# A nanobody against the helices and exposed strand of a FeoA protein

A histidine sits on a helix of the FeoA family protein from Anaerococcus, offering a ring that can both pack and hydrogen-bond beside a patch of aliphatic side chains. That helix, a second helix and a neighbouring strand make up the site for the nanobody (VHH) studied here. All structures and verdicts on binding come from computation, and none from experiment.

Target sequence: MPVTLLNEGEKAEIVAIKGTDSIRKHLNNLGFAKGRIISLQKFDGVNYIFVIDDNRFALSKDLAKRIMVKEC

Starting nanobody: QVQLVETGGGLVQPGGSLRLSCAASGFTVSSYNVGWARQVPGKGLEWVSRISSSGNIYYQDSVKGRFTISRDNAKSTVYLQMNSLKPEDTAVYYCAKEDRPDGYTILLWGQGTQVTVSS

The predicted pose of the binder on its target:
């Protein structure tokens, strides 16, 4: 499921990144990779705030919806 | 792995000074917009100062003339010299990296460092 379906405070495991090779490679380099645990810290109506390890990320909905996760 | 680690925060009296340091790893600092954002209660995260990948420098009006951002590319470090500090500068300060792959904006920041300006 797209990670944008998480509620605030929920965690999930990344299973795939959808998009061009360029965007997939870029997100992989930032730490959005298969098997990693991602949590939704906050959605402010425009941006999703994710946590992976100790790093925080703000992504728009259009980019965030490309991150596919499974419940863990 | 990309990482940003902020240090240099603390408690200081009004009119005092602090120097924040941001140790960056996993990317070339000069290739991205990198700078300092702060969390102000009730307002969310706001840019304080930023150096663009082309070297242009931005300051928020409220800190202009008091704060100075600098970058040491060889040490992968970004600094914020904060002078003439005021109580309204009290916030958690984050080192933040911004990039725009394929037109998407991604903002990345670390754990932050607390700056408290109080008499």
């Amino acid at each position: 499921m797209p990670v944008t379906l998480l509620n605030e405070g929920e965690k999930a495991e990344i299973v795939a990144i959808k998009g061009t090779d360029s965007i997939r490679k870029h997100l992989n380099n930032l730490g959005f990779a298969k098997g990693r645990i991602i949590s939704l810290q906050k959605f402010d109506g425009v941006n999703y705030i994710f946590v992976i390890d100790d790093n925080r990320f703000a992504l728009s909905k259009d980019l965030a919806k490309r991150i596919m996760v499974k419940e863990c | 792995q990309v990482q940003l680690v902020e240090t240099g925060g603390g408690l200081v009296q009004p009119g005092g000074s602090l120097r924040l340091s941001c140790a960056a790893s996993g990317f070339t600092v000069s290739s991205y917009n990198v700078g300092w954002a702060r969390q102000v209660p009730g307002k969310g995260l706001e840019w304080v100062s930023r150096i663009s990948s082309s070297g242009n420098i931005y300051y928020q009006d409220s800190v202009k003339g008091r704060f100075t951002i600098s970058r040491d590319n060889a040490k992968s470090t970004v600094y914020l010299q904060m002078n003439s500090l005021k109580p309204e500068d009290t916030a958690v300060y984050y080192c933040a990296k911004e990039d725009r792959p394929d037109g998407y904006t991604i903002l990345l920041w670390g754990q932050g460092t607390q700056v408290t300006v109080s008499s």

Residues are numbered sequentially along each chain, without an antibody numbering scheme. In the starting model, the binder's CDR3 loop covers the helices: D99 hydrogen-bonds to the target's histidine, H26, while P101, Y104 and I106 lie against a surface that includes target I23, L30 and L63. Binder L107 and W109 form backbone hydrogen bonds with the target strand at A58 and R56. Each mutant is made from, and compared with, the best design so far, called the parent.

## CDR3 across the target helices

With P101V in CDR3, the modelled interface improves. The valine rests against target I23 and H26, as the proline does, and neighbouring binder D102 gains a hydrogen bond to target S22. Valine keeps a compact nonpolar surface while lifting the backbone restriction of the proline ring, which may let the loop settle more comfortably on the helix. This mutant becomes the parent.

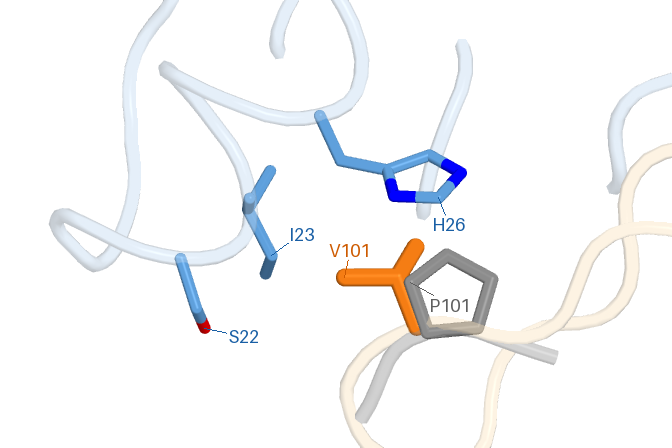
P101V is shown with target S22, I23 and H26, with the old side chain in gray, the new one in orange and target residues in blue. Each close-up shows one of several predicted models, with close polar atoms joined by dashes; the text follows the consensus of the predictions, so the two can differ.

V101Q, at the same position, is predicted to bind worse. Glutamine still reaches target I23 and H26 and adds a hydrogen bond to S22. However, binder D102 loses its hydrogen bond to target T20, and binder Y104 loses contact with target I23. The longer polar side chain seems to gain its own bond at its neighbours' expense, and the parent keeps valine.

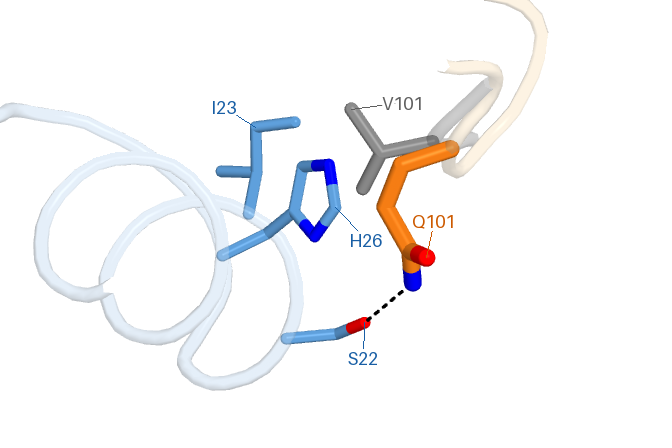
V101Q is shown beside target S22, I23 and H26.

T105I, further along CDR3, leaves the modelled interface essentially unchanged. Threonine and isoleucine each only graze target A58. Extra hydrophobic surface generally helps when it can be buried, and this position appears to offer little to bury it against. The substitution is not kept.

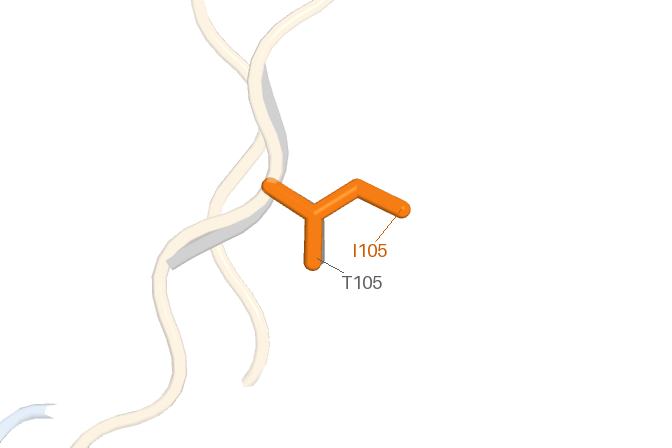
T105I is shown, with no target residue near enough to draw.

Combining V101G and I106V in CDR3 makes the modelled interface deteriorate sharply. Glycine has no stable contact with the target, and binder D102 loses its hydrogen bonds to target T20 and S22 along with its contact with I23. Binder Y104 now meets target H26 and hydrogen-bonds to it. At position 106, the shorter valine retains target L30 and L59 but trades L63 for F57. Both substitutions remove nonpolar bulk from the interface, and this mutant alone cannot divide the cost between them. The parent stands.

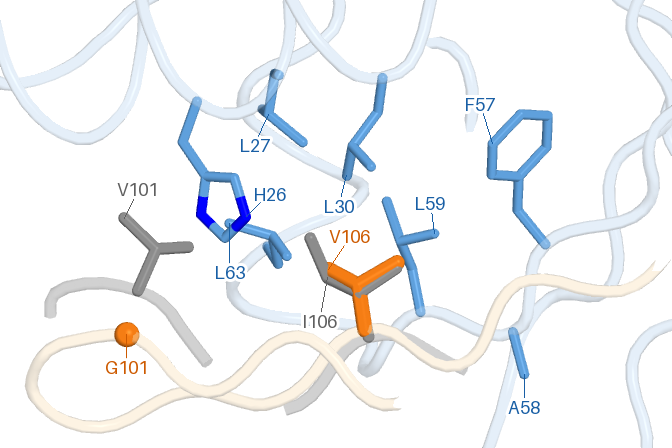
V101G and I106V are shown with target H26, L27, L30, F57, A58, L59 and L63.

The CDR3 mutant Y104L is predicted to bind worse than the parent. Tyrosine spans both target helices, contacting I23 on one and D62 and L63 on the other, and it hydrogen-bonds to R66. Leucine retains only L63. It is hydrophobic, but probably lacks the reach and broad face needed to bridge this surface, so tyrosine stays.

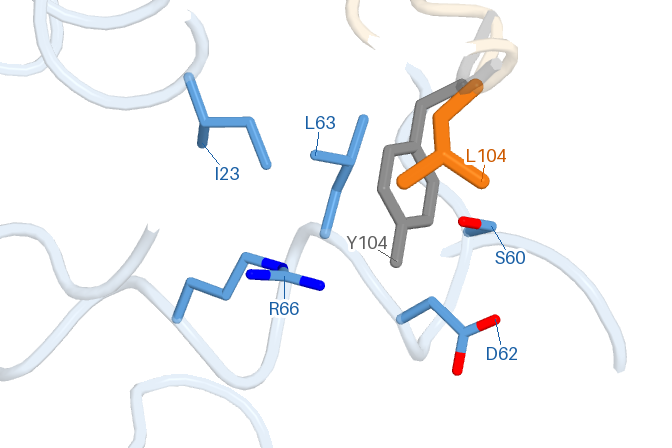
Y104L is shown among target I23, S60, D62, L63 and R66.

With V101G alone, the modelled interface deteriorates. Valine's packing against target I23 and H26 dwindles to a faint touch on H26, and binder D102 again lets go of target T20, S22 and I23. New contacts from binder Y104 to target H26 and from binder I106 to target F57 do not compensate. Removing the side chain probably both vacates space and loosens the loop. The decline is smaller than with I106V included, suggesting that shortening residue 106 has its own cost, at least alongside glycine. V101G is set aside.

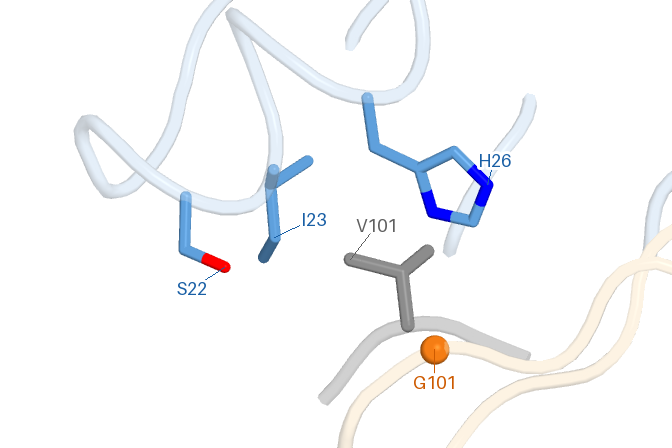
V101G is shown next to target S22, I23 and H26.

V101Y puts a large aromatic side chain in the same place, and predicted binding is worse. The tyrosine lies against target S22, I23 and H26 and hydrogen-bonds to both the side chain and the backbone of S22. Meanwhile binder D102 loses its hold on target T20, S22 and I23. As with glutamine, a richer set of local contacts comes with losses next door. Valine remains, apparently large enough to cover the helix and small enough to leave its neighbour in place.

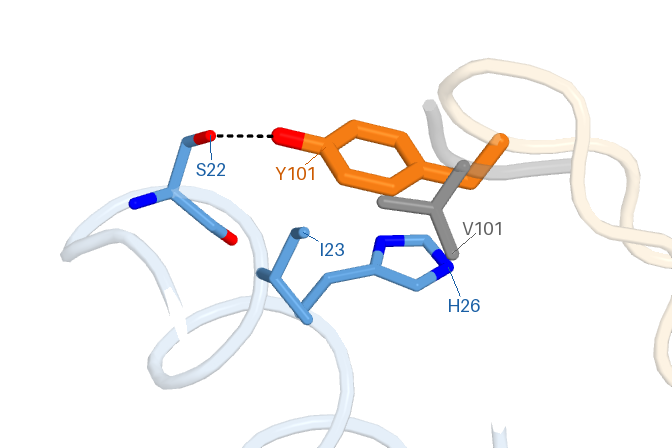
V101Y is shown against target S22, I23 and H26.

The CDR3 double mutant D99P with Y104R is predicted to bind far worse. The model cannot place it reliably on the target, so its new contacts are unknown. In the parent, D99 hydrogen-bonds to target H26 and touches L30, while Y104 bridges the helices. Proline cannot reproduce that side-chain bond and constrains the backbone, and arginine would bring positive charge near target R66, though also near D62. Either substitution could be responsible, and neither is retained.

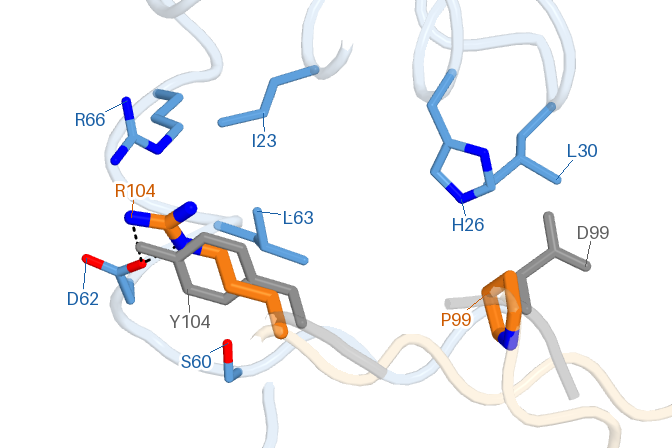
D99P and Y104R are shown with target I23, H26, L30, S60, D62, L63 and R66.

When V101G is paired with Y104F, the modelled interface deteriorates greatly. Glycine again only skims target H26, binder D102 loses its contacts, and binder I106 picks up target F57. Phenylalanine contacts target I23, H26 and L63, without the parent's links to D62 and R66. The result is poorer than for V101G alone, where Y104 hydrogen-bonds to H26. Phenylalanine has no hydroxyl for that bond, which may matter once valine is gone. The parent is unchanged.

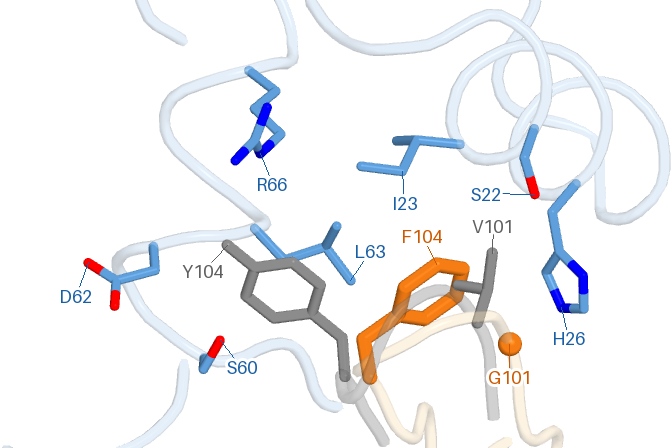
V101G and Y104F are shown with target S22, I23, H26, S60, D62, L63 and R66.

R100H together with D102E, both in CDR3, gives a mutant predicted to bind better. Residue 100 has only marginal contact with target H26, whether arginine or histidine. Glutamate at 102 keeps the hydrogen bond to target T20 and the contact with I23, gives up the bond to S22, and adds packing against T20. Its extra methylene may fit the approach to this target loop better, but neither substitution is tested alone, so the gain belongs to the pair. Both join P101V in the new parent.

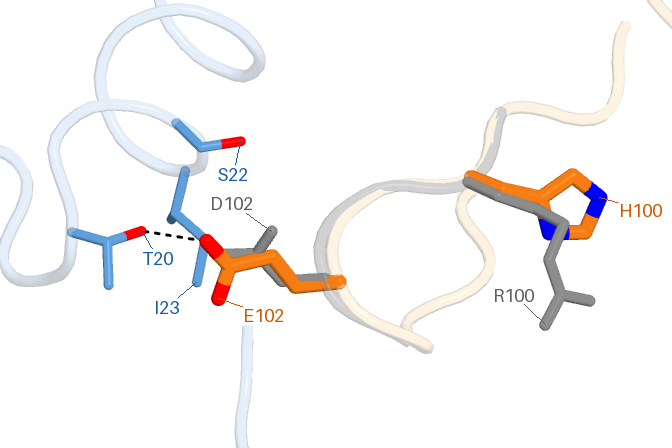
R100H and D102E are shown with target T20, S22 and I23.

On this parent, Y104F makes no appreciable difference to predicted binding. Phenylalanine preserves the ring's contacts with target I23, D62, L63 and R66, losing only the hydrogen bond to R66. Set beside the leucine result, this suggests that the aromatic ring does most of the work when valine occupies 101. The earlier glycine pairing cautions that the hydroxyl may not be dispensable in every background. The parent keeps Y104.

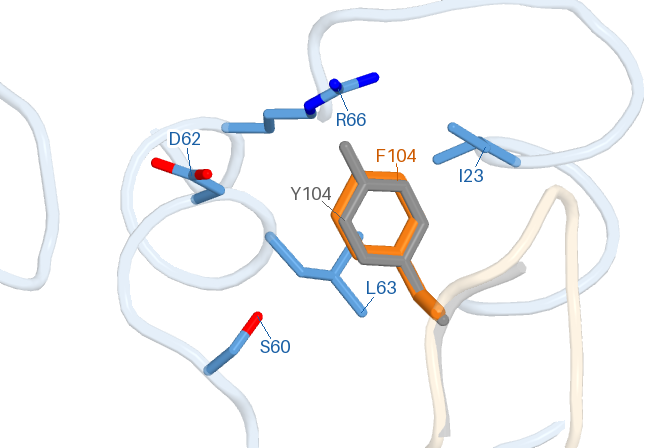
Y104F is shown among target I23, S60, D62, L63 and R66.

## The target strand and the binder's outlying positions

S52Y, in CDR2, leaves predicted binding about level. Neither serine nor tyrosine makes a persistent contact with the target. The nanobody engages through CDR3 and framework residues, and even a large side chain here appears to remain outside the interface. It is not carried forward.

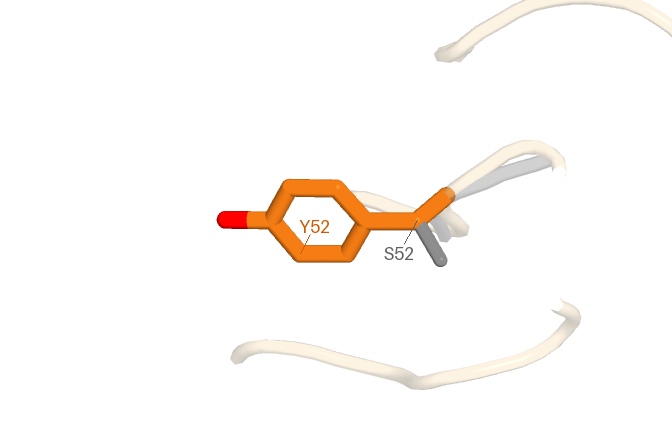
S52Y is shown, with no target residue close enough to include.

With L108F, at the end of CDR3, the modelled interface deteriorates. Both side chains lie against N55 and F57 of the target strand, but in the mutant the backbone of binder V2 loses its hydrogen bond to target N55. An aromatic ring beside F57 is chemically plausible, yet it finds no new partner and may crowd the nanobody's N-terminus. Leucine is retained.

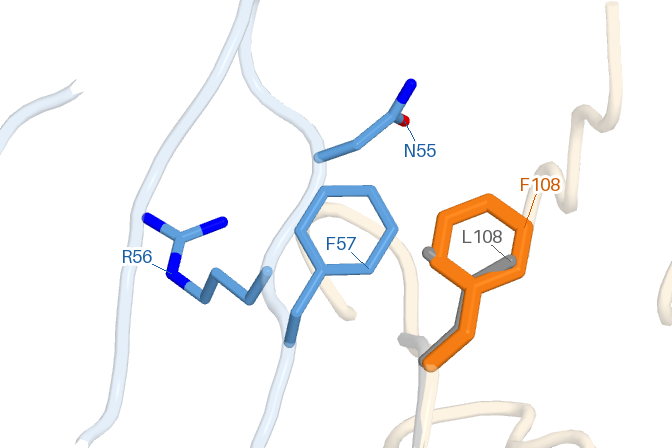
L108F is shown beside target N55, R56 and F57.

The CDR3 mutant H100Y is predicted to bind about as well as the parent. Tyrosine, like histidine, only brushes target H26, and binder Y104 loses contact with target I23 without an evident penalty. Arginine, histidine and tyrosine all make little contact from position 100, which suggests a tolerant spot at the rim. Histidine stays.

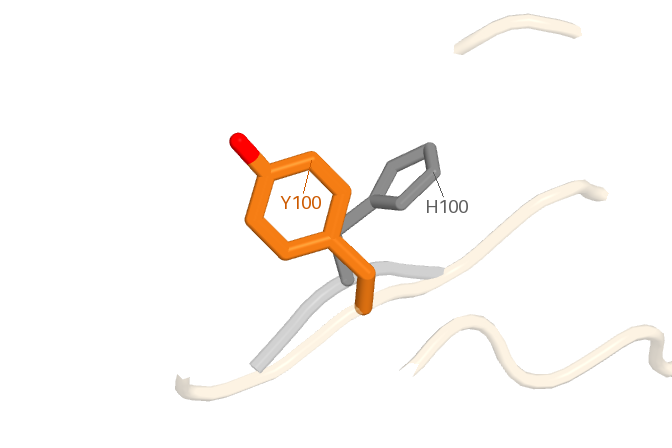
H100Y is shown, with no target residue within drawing range.

L108E introduces a charge at the end of CDR3, and the mutant is predicted to bind worse. Glutamate keeps contact with target F57 and replaces leucine's packing against N55 with a hydrogen bond. That bond probably does not repay the cost of drawing a carboxylate out of water beside a phenyl ring. Taken with L108F, the result points to a preference for a medium-sized aliphatic side chain, and the parent keeps L108.

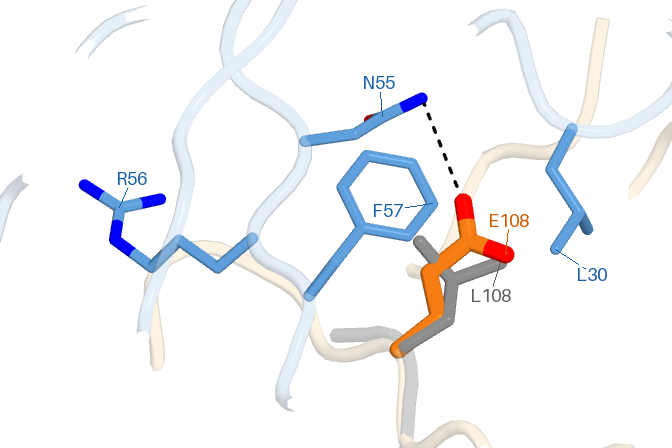
L108E is shown with target L30, N55, R56 and F57.

T105E introduces a charge midway along CDR3, and the modelled interface improves. Glutamate, like threonine, makes only glancing contact with target A58. Elsewhere, binder framework residue Q111 gains a backbone-to-backbone hydrogen bond with target D54, while binder D99 and Y104 lose their packing against target L30 and I23, respectively. The local contacts do not explain the gain. Since isoleucine here makes no difference, an indirect effect of charge or loop conformation is possible. The substitution is kept.

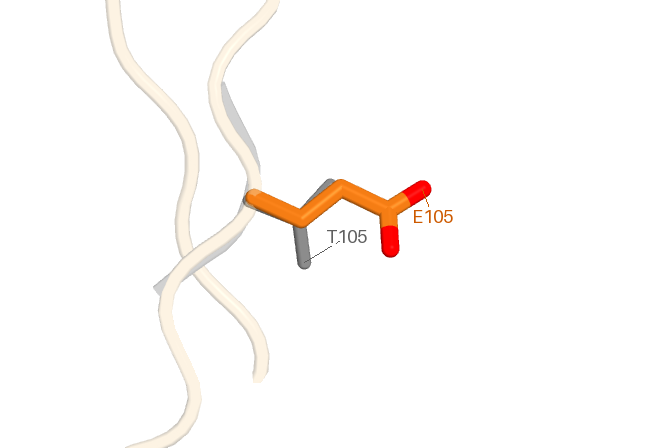
T105E is shown, with no target residue near enough to appear.

## The whole interface

The best design overall carries R100H, P101V, D102E and T105E. It is predicted to bind far better than the starting nanobody, and its interface is modelled with confidence.

Final nanobody: QVQLVETGGGLVQPGGSLRLSCAASGFTVSSYNVGWARQVPGKGLEWVSRISSSGNIYYQDSVKGRFTISRDNAKSTVYLQMNSLKPEDTAVYYCAKEDHVEGYEILLWGQGTQVTVSS

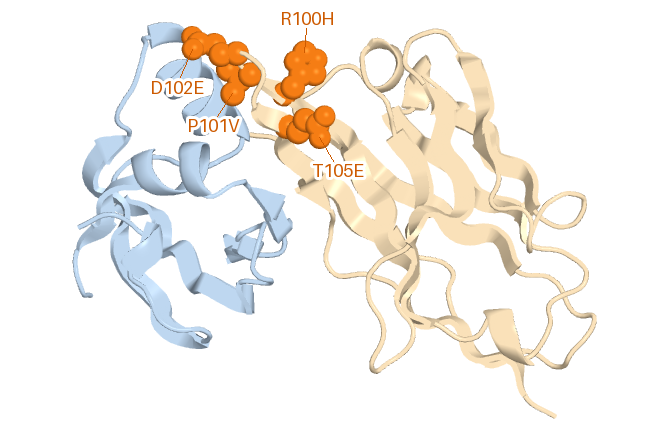
The final complex is shown with the target in pale blue, the binder in pale orange and the side chains that differ from the start as orange spheres.

On the target's helices, the predictions favor a closely fitted CDR3. Binder position 101 does best with a compact nonpolar side chain, valine, against target I23 and H26. Position 104 calls for an aromatic ring against target D62, L63 and R66, with tyrosine and phenylalanine about equal when V101 is present. An acidic residue at 102 reaches target T20, and glutamate is favored in combination with H100. Binder D99 on target H26 and binder I106 on target L30, L59 and L63 appear worth preserving, although each is changed only in a double mutant.

Along the target strand, the predictions favor leucine at binder 108, against N55 and F57. Binder L107, W109 and Q111 make backbone hydrogen bonds with target A58, R56 and D54, and W109 also covers target I49 and F57, but no substitution tests these positions. At the margins, glutamate is favored at binder 105 for reasons that remain unclear, while tyrosine at 52 or 100 adds nothing evident.

The models argue against glycine, glutamine or tyrosine at binder 101, leucine at 104, a ring or a negative charge at 108, and D99P combined with Y104R. A new hydrogen bond alone is a poor guide here: the predictions favor side chains that fit their own patch of the target while leaving the key contacts of their neighbours in place.